# Fitting a minibinder to a nitrite reductase small subunit

The target is the small subunit of an assimilatory nitrite reductase (NAD(P)H) from Pseudomonadota. Nothing here has been tested at the bench: structures and effects on binding are all model predictions.

Target sequence: MKDWTAVCSLDELPRLGARRVARARGMPVALFRTGDDRVFALLDRCPHKGGPLSQGIVYGDGVACPLHNQTISLADGHARAPDEGCTPTFACKLEDGRVWLDAEELAAKALDLQAPVAGPCAKAQA

Starting binder, 66 residues: GLDALLDEIARAKSEEELKAAMRRALDFLERNPEARREFKRLLEARKIKHESSYFERFMKIVFAHQ

Computed backbone of the complex, before any changes:
Amino acid sequence: MKDWTAVCSLDELPRLGARRVARARGMPVALFRTGDDRVFALLDRCPHKGGPLSQGIVYGDGVACPLHNQTISLADGHARAPDEGCTPTFACKLEDGRVWLDAEELAAKALDLQAPVAGPCAKAQA
Amino acid sequence: GLDALLDEIARAKSEEELKAAMRRALDFLERNPEARREFKRLLEARKIKHESSYFERFMKIVFAHQ
């Protein structure tokens, strides 16, 4: 059973926009809201040069990185062809008008990224 | 409609106002994909410009699709 923590109300997350969730350790998590009101969470880091995805342009099911406009798929964190790379995803849900994240992932996931990661996402299960 | 969205973009005086106007335009175009061609045409005809990397990236996204 996941331990969910509420991080904001949906009203605080603009449609086709993003919000940062600070963590005690590690880089922030970027929350995204699509035009059809689905919510997603990625590490706030573009896989190529580490740009903050929360400052990107959300459109369709992706976010365009602010540094080089490379699009990352929100559902799985993978860069769209012809670009390569991925960024960690965080479990996220919208319930009761609030956006929830997995508390265990916030505490422990993706804490020690030391360098930008480019290339295929060969190890990712999703 | 389109004129209101274009007016908001043209009138934006801060980066925050510009971002909000452009998100509203993208939301509209995602809901009304048939309007994309006319939106591109009007945006060019009105010669709307901003000194903002956000605006430049928006233009690339809007004009990357037919």

The binder rests on two helices. On helix 2, R23 lies against target P14 and L16, while E30 and R31 hydrogen-bond to the target backbone. On helix 4, Y54, R57 and I61 gather around target I57. Each design mutates the baseline, the best binder so far.

## Helix 2 and the surface around target L16

Problem: Binder L26 grazes target L16, I57 and V58. E30 lies against target L16 and Y59 and bonds to the G60 backbone, while R31 bonds to the target's G35 backbone near positive R15. What does L26M/E30R/R31W do?

Solution: It is predicted to diminish binding sharply, leaving no reliable pose. Disrupted backbone hydrogen bonds could be responsible, but the mutations cannot be judged separately.

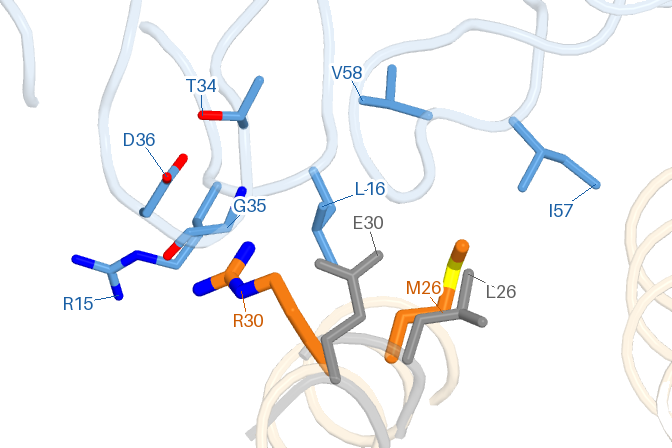
E30R and L26M overlaid on the baseline pose near target R15, L16 and I57, with old side chains gray, new ones orange and target residues blue. Throughout, dashed lines are the polar contacts of just the one model drawn; the text counts only contacts that most of the models share.

Problem: Binder D27 brushes target R15, L16 and G35, and Y54 leans on target I57. How does D27S/E30H/Y54F fare, with E30's bond to target G60 also at stake?

Solution: The predicted loss is large, and the binder's placement becomes uncertain. Both designs so far replace E30, making its carboxylate a suspect.

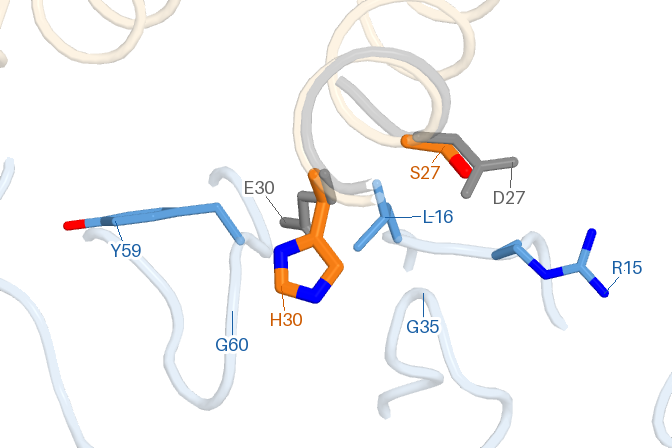
E30H and D27S overlaid on the baseline pose near target R15, L16, Y59 and G60.

Problem: What about D27L alone, replacing that lightly touching aspartate?

Solution: This is predicted to boost binding, and it becomes the baseline. L27 settles against target R15, L16 and G35, and binder R36 gains a hydrogen bond to target Y59. Despite the arginine's charge, this patch seems to suit a nonpolar partner, which can cover the leucine and the arginine's hydrocarbon stem.

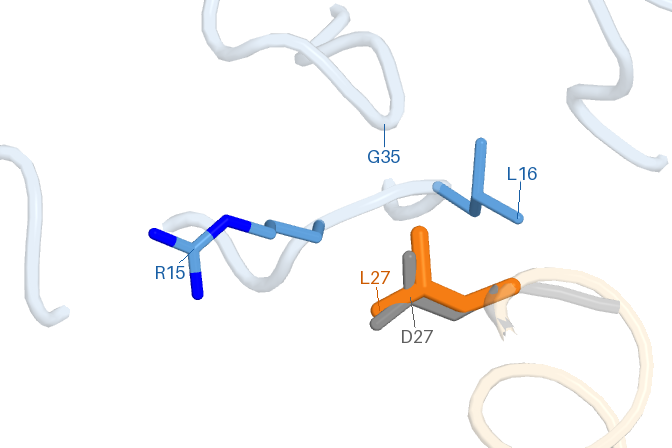
D27L beside target R15, L16 and G35.

Problem: Binder L26 now rests on target Y59. What happens with L26P?

Solution: The mutation is predicted to be severely damaging, with no dependable pose. Proline lacks the backbone NH a helix needs, so it probably distorts helix 2.

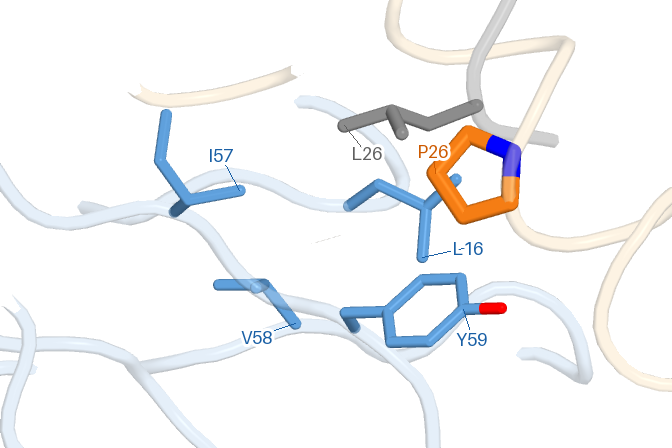
L26P near target L16, I57, V58 and Y59.

Problem: Binder R23 covers target P14 and L16, and R31 bonds to target G35. How does R23Y/R31K compare?

Solution: The modelled interaction gets much weaker, and no clear docking emerges. Tyrosine may fit poorly where a flexible chain lay, or lysine may not reproduce arginine's bond.

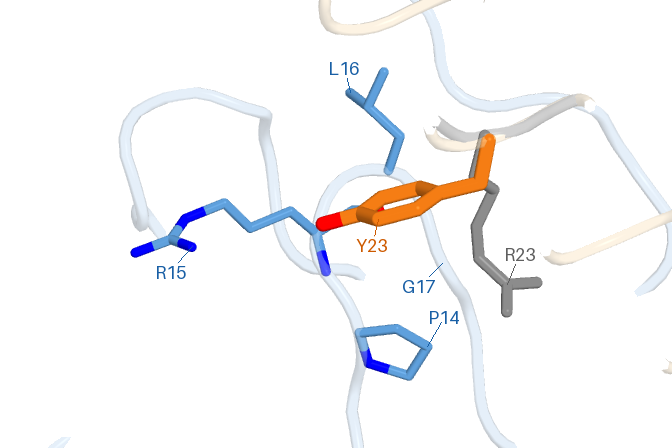
R23Y overlaid on the baseline pose beside target P14, R15, L16 and G17.

Problem: Binder L27 and E30 share target L16, with E30 also reaching target Y59 and G60. What follows from L27N/E30K?

Solution: A steep predicted loss, again without a trustworthy pose. The pair gives up a nonpolar side chain and a hydrogen-bond acceptor, and either could matter.

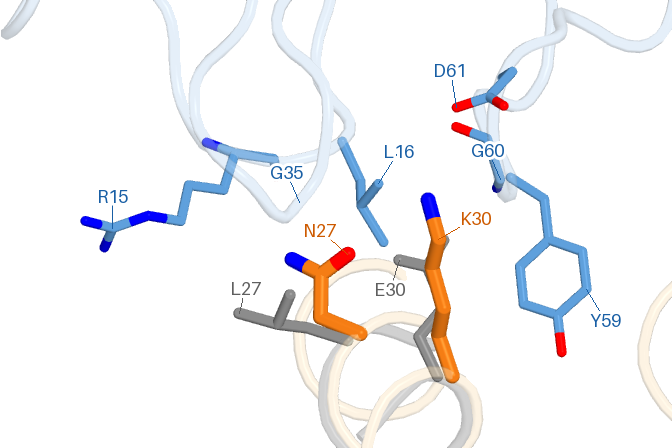
E30K and L27N overlaid on the baseline pose near target R15, L16, Y59 and G60.

## Where helices 2 and 4 meet the target

Problem: Binder K19 has no steady partner, L26 touches target Y59, and Y54 touches target I57. What does K19Y/L26Y/Y54L bring?

Solution: It is predicted to be very harmful. With no settled pose to inspect, crowding by tyrosine at binder position 26 is only a guess.

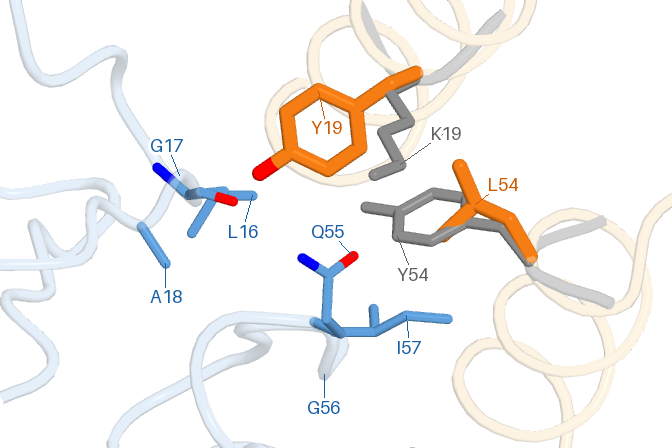
K19Y and Y54L overlaid on the baseline pose near target Q55, G56 and I57.

Problem: Binder L26 meets target Y59, R31 bonds to target G35, and K60 skims target N69. How does L26Y/R31N/K60Y do?

Solution: The modelled interaction weakens greatly. Y26 lies on target L16, N31 loses touch, and Y60 still only skims target N69. Helix 4 gains contacts through R57 and F58, but E30 loses its packing and its bond to target G60. The bulky Y26 may displace it.

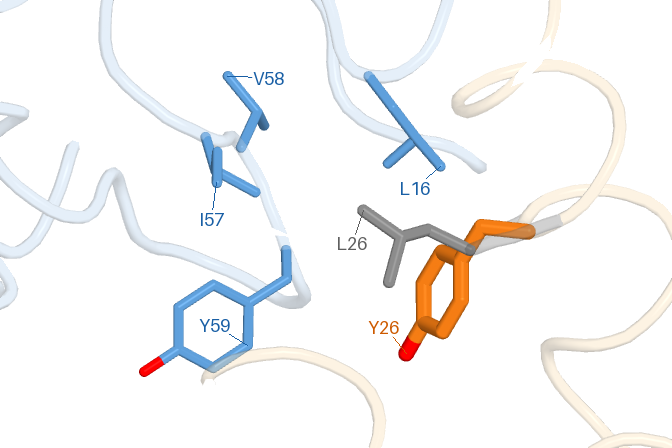
L26Y among target L16, I57, V58 and Y59.

## The rim of the interface

Problem: Binder K19 makes no lasting contact. What changes with K19R?

Solution: Predicted binding stays about level, so the baseline stands. R19 hydrogen-bonds to target Q55, but a bond at the rim may gain little over bonding to water.

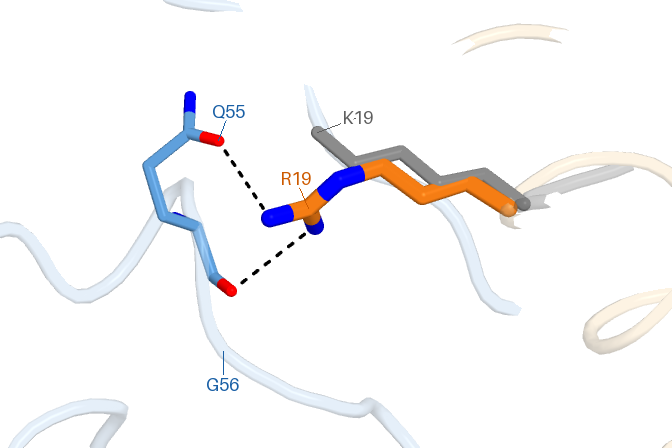
K19R beside target Q55 and G56.

Problem: Binder E34, on helix 3, also lacks a steady partner. Does E34Q matter?

Solution: It is predicted to be harmless but no help, and is not kept. Q34 makes no stable contact either.

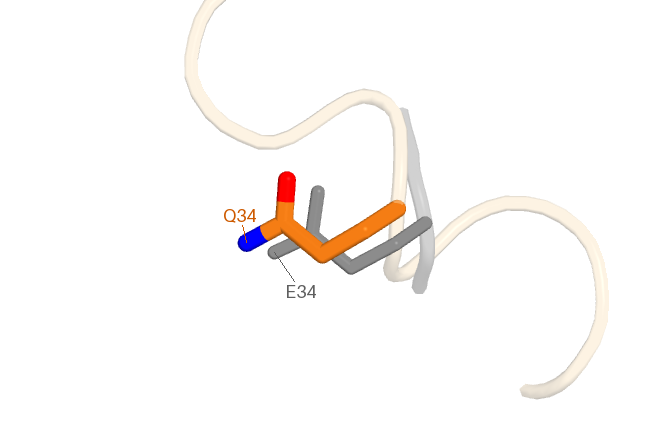
E34Q, with no target residue close enough to draw.

## Helix 4 and its partners on helix 2

Problem: Binder R57 lies against target P66 and N69 and bonds to the Q55 and P66 backbones, while E30 bonds to target G60. What is the effect of E30R/R57S?

Solution: Predicted binding drops heavily, and the pose becomes unreliable. Serine is probably too short for R57's role, though every design replacing E30 has fared similarly.

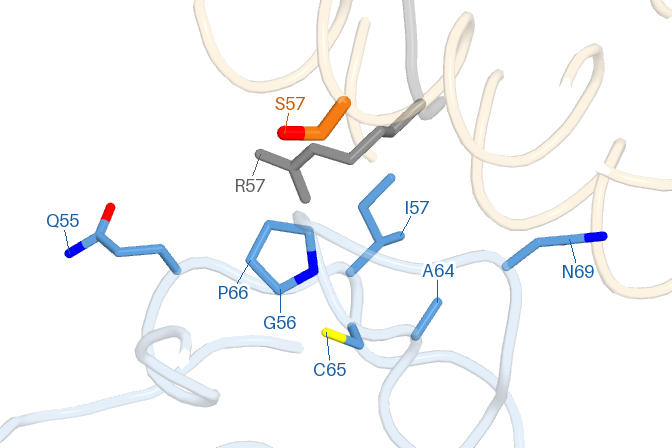
R57S near target Q55, P66 and N69.

Problem: Binder L26 contacts target Y59, L27 covers target R15, L16 and G35, and I61 sits on target I57 and Y59. Where does L26E/L27A/I61L lead?

Solution: To a predicted loss. E26 rests on target L16, which A27 hardly reaches, and L61 trades target Y59 for A64 and N69. Binder E30 and R36 also leave target Y59. Thinner nonpolar cover at position 27 is one plausible cause.

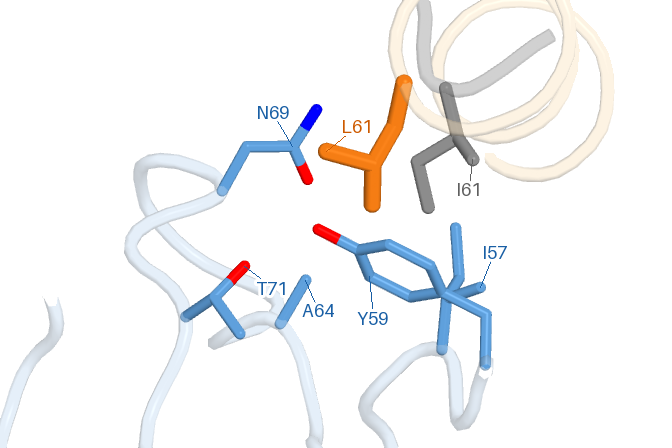
I61L among target I57, Y59, A64 and N69.

Problem: Binder R31 bonds to target G35 beside like-charged R15, and I61 touches target I57 and Y59. What about R31E/I61V?

Solution: The pair is predicted to diminish binding. V61 keeps both partners, while E31 finds no steady contact. The backbone bond may outweigh the charge repulsion, although the smaller valine could also contribute.

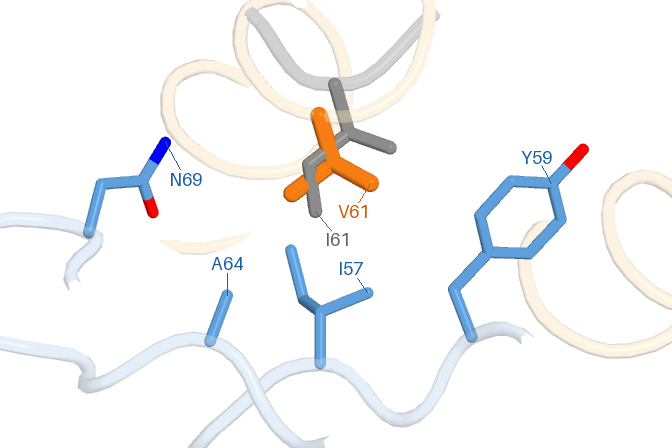
I61V near target I57 and Y59.

## Helix 3 and the edge of helix 2

Problem: On binder helix 3, A35 has no regular partner and R36 hydrogen-bonds to target Y59. How does A35S/R36Y turn out?

Solution: It is predicted to be advantageous and joins the baseline. Neither new residue holds a target contact, and binder L26 and E30 stop packing against target Y59. The contacts do not explain this gain.

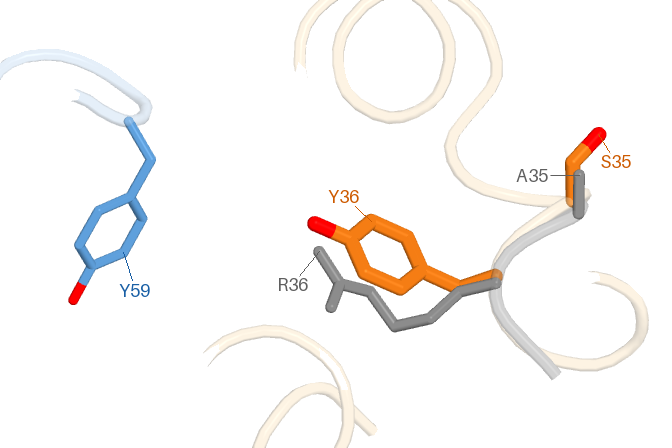
R36Y and A35S near target Y59.

Problem: Binder E34 still has no steady contact. What does E34Q do beside its new neighbours?

Solution: The modelled interaction is essentially unchanged, as is the baseline. Q34 again finds no partner.

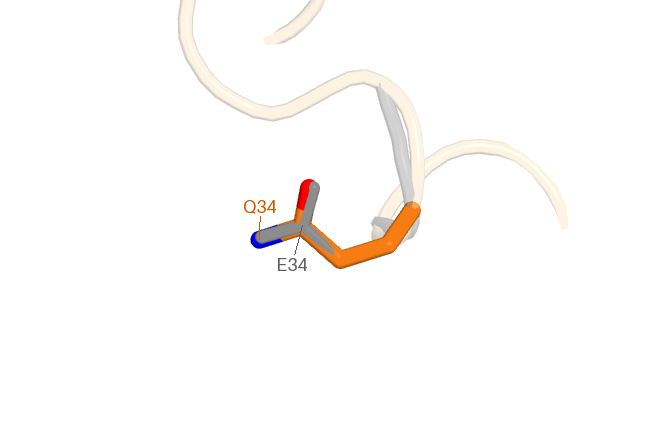
E34Q, with no target residue within drawing range.

Problem: Binder K19 and M22 on helix 2 and L43 on helix 3 all lack lasting target contacts. What comes of K19R/M22G/L43V?

Solution: The modelled interaction gets stronger, and all three are kept. R19 bonds to the target's Q55 backbone, and binder R57's backbone gains a bond to target N69. G22 and V43 make no steady contact. Since K19R alone was neutral earlier, the smaller residues may help the helices settle, but no design isolates that.

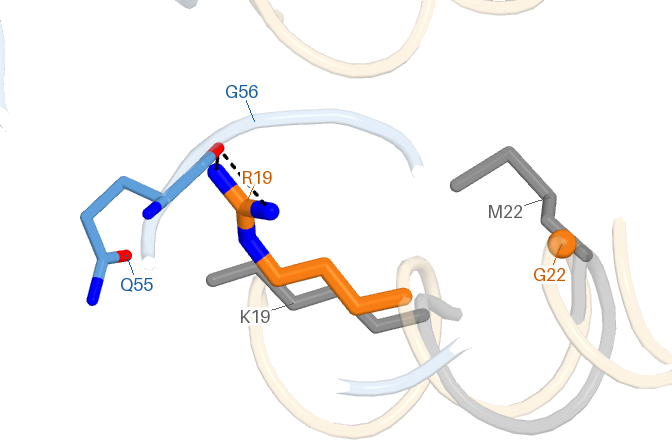
K19R and M22G near target Q55 and G56.

## The whole interface

The best design carries K19R/M22G/D27L/A35S/R36Y/L43V. It is predicted to bind far better than the start, with a confidently modelled interface.

Final binder: GLDALLDEIARAKSEEELRAAGRRALLFLERNPESYREFKRLVEARKIKHESSYFERFMKIVFAHQ

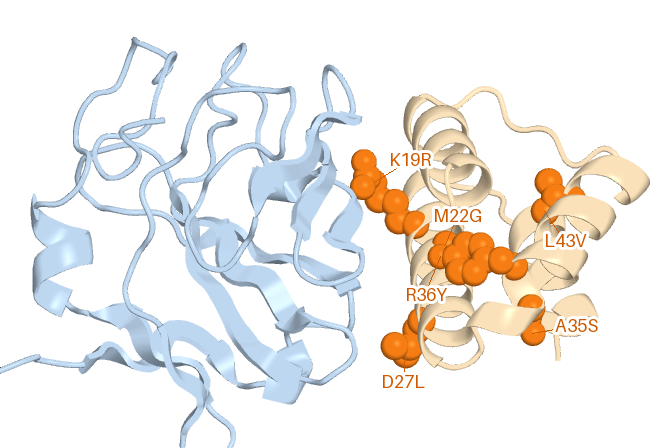
The final complex, with the target pale blue, the binder pale orange and side chains that differ from the start as orange spheres.

The predictions favor nonpolar cover around target L16 and I57, flanked by hydrogen bonds to the target backbone. The clearest evidence is for leucine at binder position 27, against target R15, L16 and G35. Binder R23 covers target P14 and L16, while Y54 and I61 cover target I57.

They also favor keeping glutamate at binder position 30 to bond with target G60, and arginines at 31 and 57 to bond with target G35 and P66, though these were only changed alongside other mutations. Binder R19 adds a bond to target Q55 of uncertain value.

The models argue against proline in helix 2 and, less directly, against tyrosine at binder position 26, small or polar residues at 27, and a positive charge at 30.